# Tuning a minibinder against an Acidovorax Lcl domain

The starting design is a 74-residue minibinder that lays two helices against its target, an Lcl C-terminal domain-containing protein from Acidovorax.

Starting design: SEARYAMKIDLITFLRALPRLYEDLEDAQDEYEEAVESGASQEEVERIAAEIENIKFWIEGAKNEIVVLKYLLQ

Target: MARRKRFAIAWLALGLCALGGYLGSAQQTPSRFSVRAGGQEVHDRSTGLTWRRCAEGMAWTGVGCTGEPRAFTQIEAATHAAQQAGWRLPTVGELHTLVDEARRDPAIDSQAFPDTPPTWFWSASQANSRITHAWLVHFGEGRANMALRLNHLPARLVRR

Computed backbone of the complex, before any changes:
């Protein structure tokens, strides 16, 4: 019970300092996320990646994402992405860059990504140790894991 | 390249995950020992044992990804 004394405090401090590598001074740094395409896309300055604002299957309303996220097998998610020119399923590392360790349920900047389901999202990353599995990120807790590719889960698409 | 950049991000992600996973494993193993010593139900002991196996599965997976990524990025 009390064994979890290895605290988020030190870990949070490292996260705040270490990943800001492009930053000069904090005052001169633009905000990390820039909303584009009429609110439908989010550019992440820290990675240079652009994201669909809503989970696939949900719809941007002008103020939030509405509807239900579509549940895909991993292959269905990749196929769906390939049908949209320029878009793809993110790698697990790319998807994990959206995790905000200071938040829970969902563990993501909800101003930039409103109405994100606090659950597992597919990545494109096939698990090298288990061909039947792929990596995914949980946006309730901010953890990465492997699961059977036949599970039905949400996806968020990414592009350059 | 974009693929190479993504592999570097993936590598960092897995390298950061391993210490957390080893802490989780240690915690789950302690929980297992406490459950056995206290005479917890078979269901509870089996739940914790399954959690331990999941964490070991995740550690093995992450270590394998790191090996592959380091090879590809050399």
């Amino acid at each position: 019970m009390a064994r979890r004394k290895r605290f988020a405090i030190a870990w949070l401090a490292l996260g705040l300092c270490a990943l800001g590598g492009y930053l000069g001074s904090a005052q001169q740094t633009p905000s990390r996320f820039s909303v584009r395409a009429g609110g439908q896309e989010v550019h992440d300055r820290s990675t240079g990646l652009t994201w669909r604002r809503c989970a696939e299957g949900m719809a941007w309303t002008g103020v939030g994402c509405t509807g239900e996220p579509r549940a895909f097998t991993q292959i269905e998610a990749a196929t769906h992405a390939a049908q949209q020119a320029g878009w793809r399923l993110p790698t697990v590392g790319e998807l994990h860059t959206l995790v905000d360790e200071a938040r829970r349920d969902p563990a993501i900047d909800s101003q930039a990504f409103p109405d994100t389901p606090p659950t597992w999202f597919w990545s494109a990353s096939q698990a090298n140790s288990r061909i039947t599995h792929a990596w995914l990120v949980h946006f309730g807790e901010g953890r990465a894991n492997m699961a059977l590719r036949l599970n039905h889960l949400p996806a968020r698409l990414v592009r350059r | 390249s974009e693929a190479r950049y993504a592999m570097k991000i993936d590598l960092i992600t897995f390298l950061r995950a391993l210490p957390r996973l080893y802490e989780d494993l240690e915690d789950a193993q302690d929980e297992y020992e406490e459950a056995v010593e206290s005479g917890a139900s078979q269901e509870e002991v089996e739940r914790i044992a399954a959690e331990i196996e999941n964490i070991k599965f995740w550690i093995e997976g992450a270590k394998n990804e790191i090996v592959v990524l380091k090879y590809l990025l050399q």

On the binder's first helix, Asp10 hydrogen-bonds to target Thr91 and the Gly93 backbone, while Phe14 rests against target Val92 and Trp135. On the second, Trp58 meets target Asn145, and Glu65 hydrogen-bonds to target Asn128 and Trp135.

Each step is compared with the incumbent, the best design so far. All structures and outcomes here are model predictions, untested by experiment.

## Step 1: Phe14→Met and Trp58→His

Problem: What happens when an aromatic on each helix shrinks?

Solution: Computed binding goes down, and the starting design stays. The variant cannot be placed reliably, so contacts cannot explain the loss.

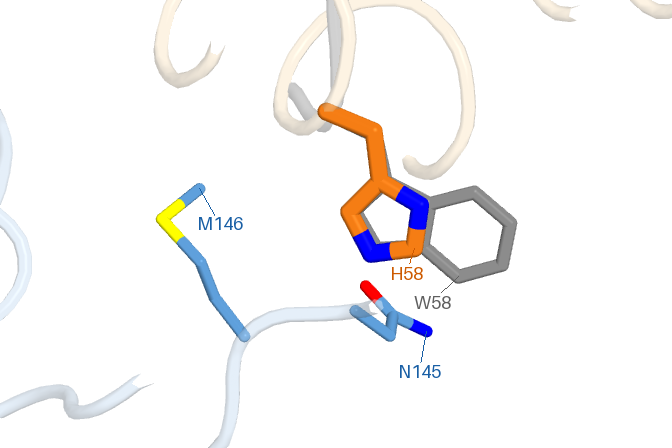
Trp58→His overlaid on the earlier pose near target Asn145 and Met146, with the old side chain gray, the new orange and target residues blue. Dashes in these pictures mark polar contacts in a single prediction; a bond that most other predictions lack is treated as absent in the text.

## Step 2: Thr13→Phe

Problem: Does an aromatic ring suit this first-helix position?

Solution: The predicted gain is large, making this the incumbent. Threonine touched target Gly93 and His96; phenylalanine keeps both and reaches Val92 and Ala144, probably burying more nonpolar surface.

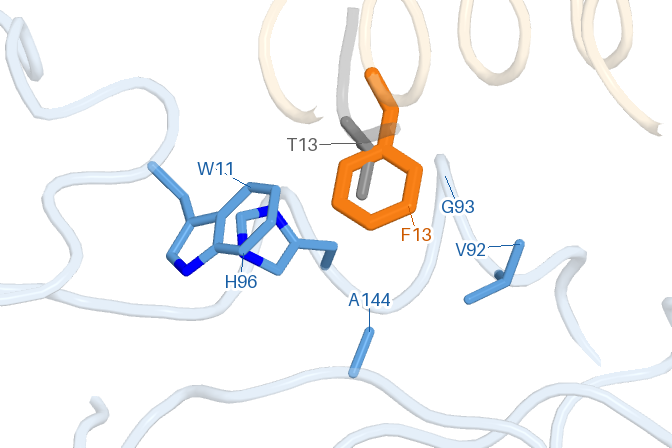
Thr13→Phe beside target Val92, Gly93, His96 and Ala144.

## Step 3: Ala17→Trp and Asn64→Ile

Problem: How does extra hydrophobic bulk on both helices fare?

Solution: The pair is predicted to be helpful and is carried forward. Alanine had no lasting contact, whereas Trp17 lies against target Arg143 and Ala144, hydrogen-bonding to the latter's backbone. Ile64 adds target Asn128 to the existing Ser129 contact. Either change could be responsible.

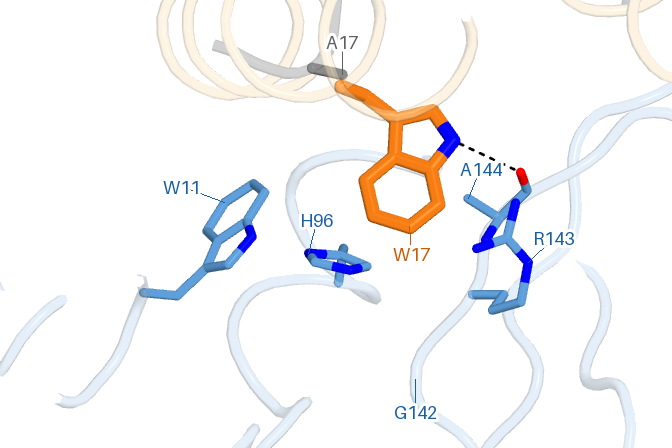
Ala17→Trp near target His96, Arg143 and Ala144.

## Step 4: Phe14→Leu

Problem: Can leucine stand in for phenylalanine?

Solution: The change is predicted to be very damaging. Leucine still meets target Trp135 but loses Val92, suggesting that the ring's reach across both matters beyond simple hydrophobicity.

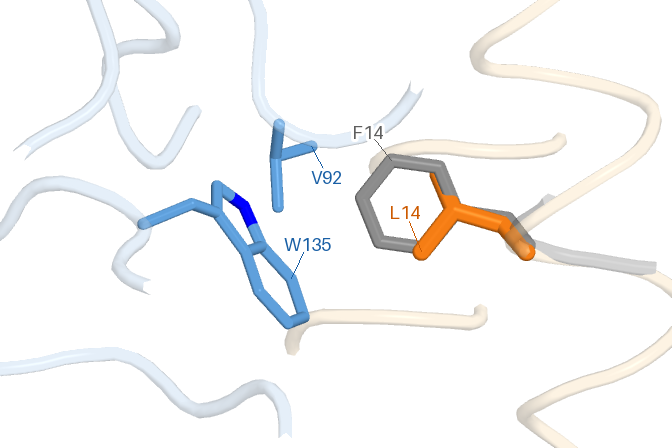
Phe14→Leu with target Val92 and Trp135.

## Step 5: Phe57→Glu and Trp58→Asn

Problem: What if two second-helix aromatics become polar?

Solution: Computed binding goes up, and both changes join the incumbent. Glu57 trades packing against target Arg130, His133 and Met146 for a salt bridge to Arg130. Asn58 gives up target Met146 but hydrogen-bonds to target Asn145, as does binder Asn54. These polar pairings may outweigh the lost packing, though neither change is tested alone.

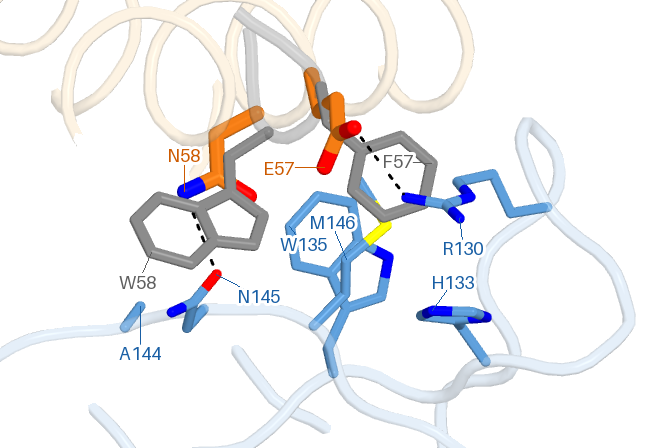
Phe57→Glu and Trp58→Asn near target Arg130, Asn145 and Met146.

## Step 6: Glu65→Gln

Problem: Does this second-helix position need its charge?

Solution: The change is predicted to be harmless, and the incumbent stays. Glutamine also packs against and hydrogen-bonds to target Asn128 and Trp135, so the charge appears dispensable.

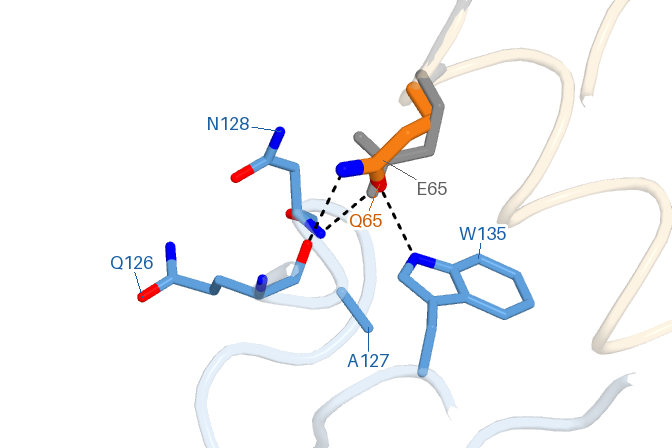
Glu65→Gln beside target Gln126, Asn128 and Trp135.

## Step 7: Phe14→Ile and Gly61→Leu

Problem: How does a branched side chain on each helix fare?

Solution: The predicted loss is large. Ile14 loses target Val92 and only grazes Trp135. Leu61 packs against target Ser129, Arg130 and Met146, where glycine made little contact. The missing ring is a plausible cause, although Leu61 may contribute.

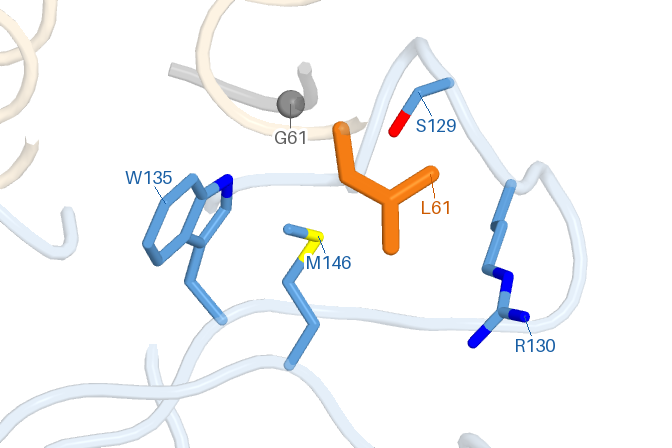
Gly61→Leu among target Ser129, Arg130, Trp135 and Met146.

## Step 8: Phe13→Tyr

Problem: What does a hydroxyl on this ring do?

Solution: Computed binding holds level, and phenylalanine stays. Tyrosine keeps target Gly93 and His96 but loses Val92 and Ala144, so those last two contacts probably cannot fully explain the ring's advantage over threonine.

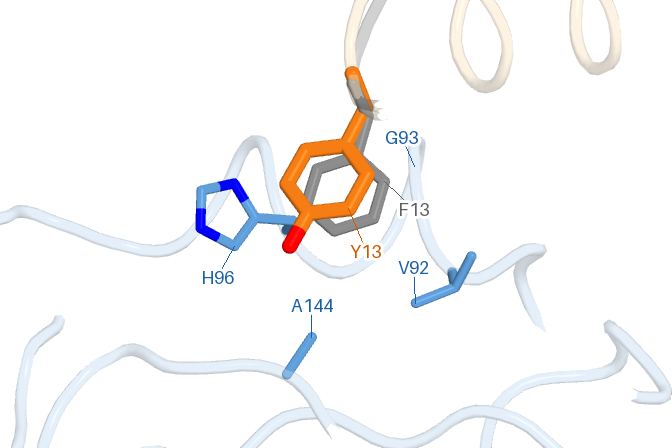
Phe13→Tyr with target Val92, Gly93, His96 and Ala144.

## Step 9: Glu57→Ile and Ile64→Asn

Problem: Can two second-helix positions swap polarity?

Solution: The pair is predicted to be tolerated, without displacing the incumbent. Ile57 replaces the salt bridge with packing against target Arg130 and Met146, while Asn64 keeps target Ser129 but loses Asn128. The effects may be small, or may cancel.

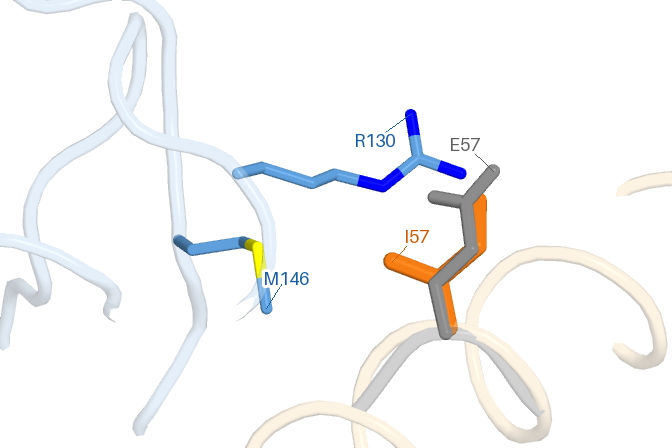
Glu57→Ile beside target Arg130 and Met146.

## Step 10: Phe14→Asn and Val68→Phe

Problem: What if the first helix loses a ring and the second gains one?

Solution: This variant is predicted to bind worse. Asn14 loses hold of target Val92 and Trp135. Phe68 rests on target Asn128, which valine only brushed, but apparently cannot compensate.

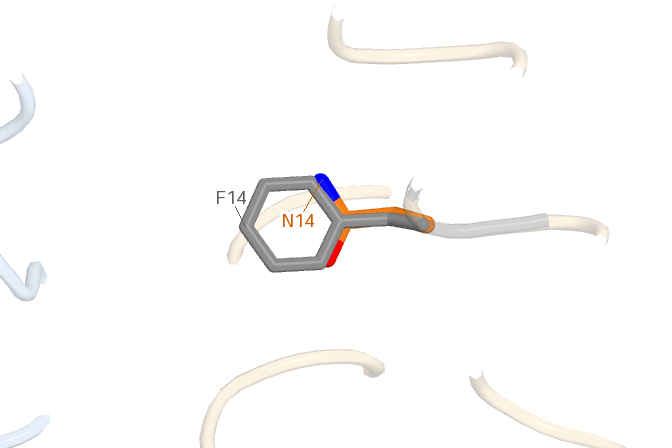
Phe14→Asn, with the old binder overlaid on the new pose and no target residue near enough to draw.

## Step 11: Asn54→Leu and Asn58→Phe

Problem: Do hydrophobic side chains suit these neighboring helical turns?

Solution: Together they are predicted to be harmful. Both hydrogen bonds to target Asn145 disappear. Phe58 packs against target Asn145 and Met146, but Leu54 finds no stable partner, suggesting that amides suit this patch better.

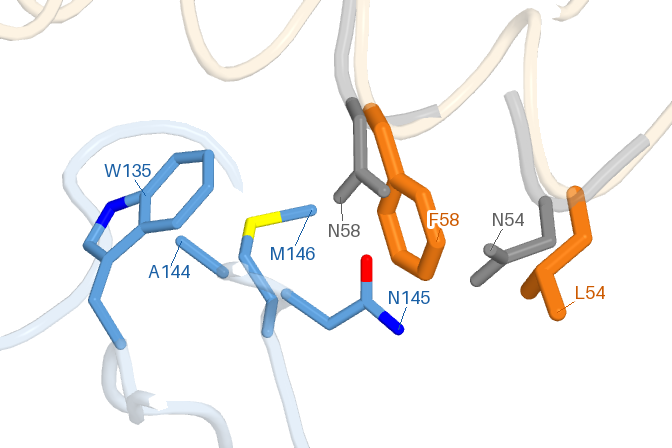
Asn54→Leu and Asn58→Phe near target Asn145 and Met146.

## Step 12: Ser1→Thr and Val68→Ile

Problem: Does an extra carbon near each end matter?

Solution: Computed binding barely moves, and neither change is kept. Position 1 remains without a steady partner, while Ile68 firms up a marginal contact with target Asn128.

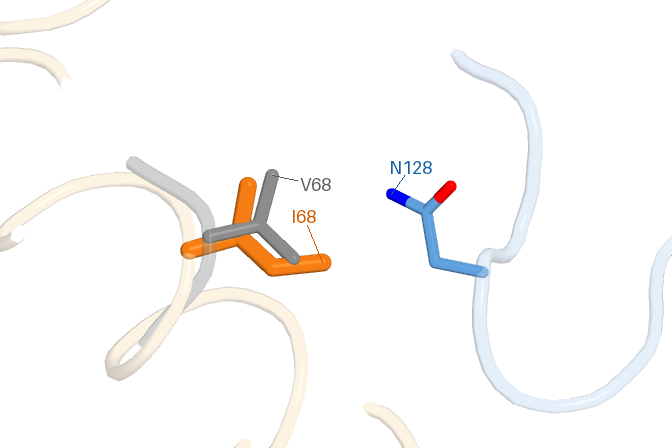
Val68→Ile beside target Asn128.

## Step 13: Arg20→Lys

Problem: Are the two positive side chains interchangeable on the first helix?

Solution: The swap is predicted to be neutral, so arginine stays. Both form a salt bridge with target Glu101, suggesting that the exact shape matters little.

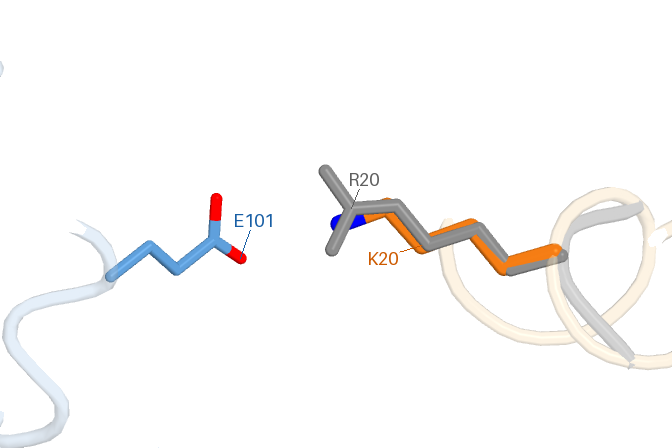
Arg20→Lys with target Glu101.

## Step 14: Gly61→Asp

Problem: What happens when this second-helix glycine becomes acidic?

Solution: The result is a predicted loss. Where glycine hardly reached, aspartate hydrogen-bonds to target Ser129, pairs with Arg130 and touches Trp135 and Met146. However, binder Asn54 and Asn58 lose their hydrogen bonds to target Asn145, perhaps because the added bulk shifts the helix.

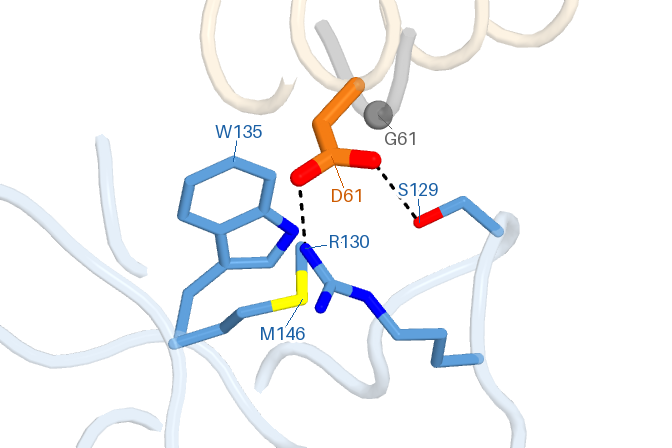
Gly61→Asp among target Ser129, Arg130, Trp135 and Met146.

## Step 15: Phe14→Glu and Gly61→Tyr

Problem: How do a first-helix acid and a second-helix ring combine?

Solution: Computed binding goes down sharply, with no dependable pose to interpret. A charge facing target Val92 and Trp135 could be costly, as could crowding at binder position 61.

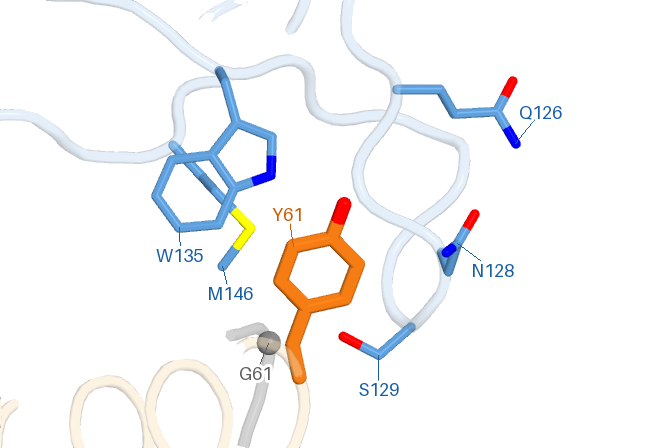
Gly61→Tyr near target Ser129, Trp135 and Met146.

## Step 16: Glu2→Tyr and Asp10→Lys

Problem: What follows from replacing two first-helix acids?

Solution: The pair is predicted to be very harmful, and its placement is uncertain. Glu2 had formed a salt bridge with target Arg88. Lysine cannot accept hydrogen bonds as Asp10 can from target Thr91 and Gly93. Either loss might matter.

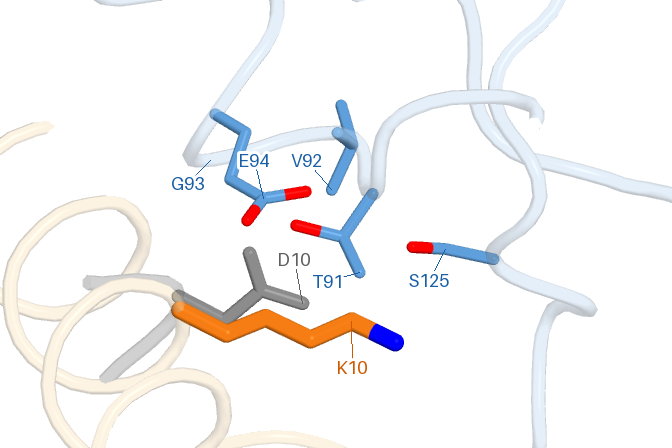
Asp10→Lys overlaid on the earlier pose near target Thr91, Gly93 and Glu94.

## Step 17: Tyr5→Gln and Asp10→Asn

Problem: Can amides serve at these first-helix positions?

Solution: They are predicted to be tolerated, leaving the incumbent in place. Gln5 gives up tyrosine's contacts with target Thr47. Asn10 preserves the hydrogen bonds to target Thr91 and Gly93, which may matter more than the charge.

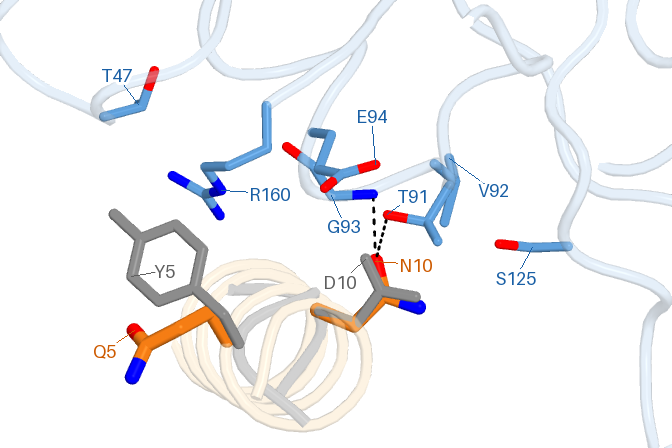
Tyr5→Gln and Asp10→Asn near target Thr47, Thr91, Gly93 and Arg160.

## Step 18: Ile64→Gln

Problem: Must this second-helix position be hydrophobic?

Solution: Computed binding is about the same, and isoleucine stays. Glutamine also lies against target Asn128 and Ser129, a loop that seems to accept either chemistry.

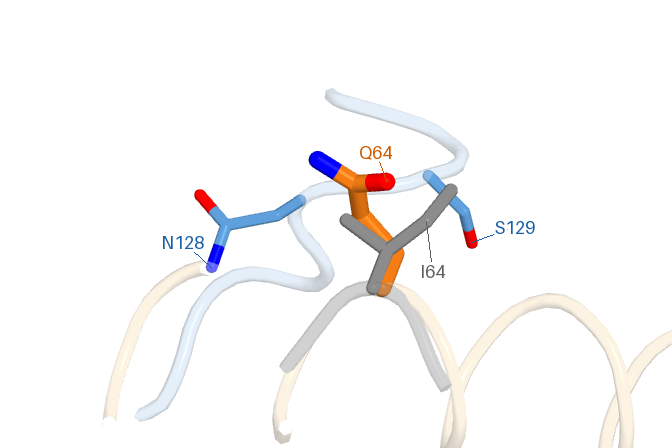
Ile64→Gln beside target Asn128 and Ser129.

## The final design

The best design carries Thr13→Phe, Ala17→Trp, Phe57→Glu, Trp58→Asn and Asn64→Ile. It has a confidently modelled interface and is predicted to bind far better than the start.

Final design: SEARYAMKIDLIFFLRWLPRLYEDLEDAQDEYEEAVESGASQEEVERIAAEIENIKENIEGAKIEIVVLKYLLQ

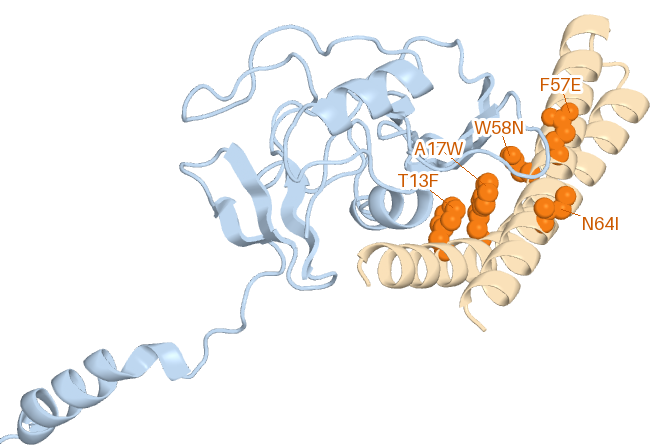
The final complex, with the target pale blue, the binder pale orange and the changed side chains as orange spheres.

## What this target wants

On the binder's first helix, the predictions favor an aromatic cluster: Phe or Tyr at 13, Phe14 spanning target Val92 and Trp135, and probably Trp17. Around it, they are consistent with a hydrogen-bond acceptor at 10 and either Arg or Lys at 20.

On the second helix, they favor amides at 54 and 58 facing target Asn145, with glycine retained at 61. Glu57 pairs with target Arg130, although binder positions 57, 64, 65 and 68 all allow some variation.

The predictions argue against replacing Phe14 or enlarging Gly61, and against combining Tyr2 with Lys10. As Asp61 suggests, new contacts may not repay the hydrogen bonds they displace.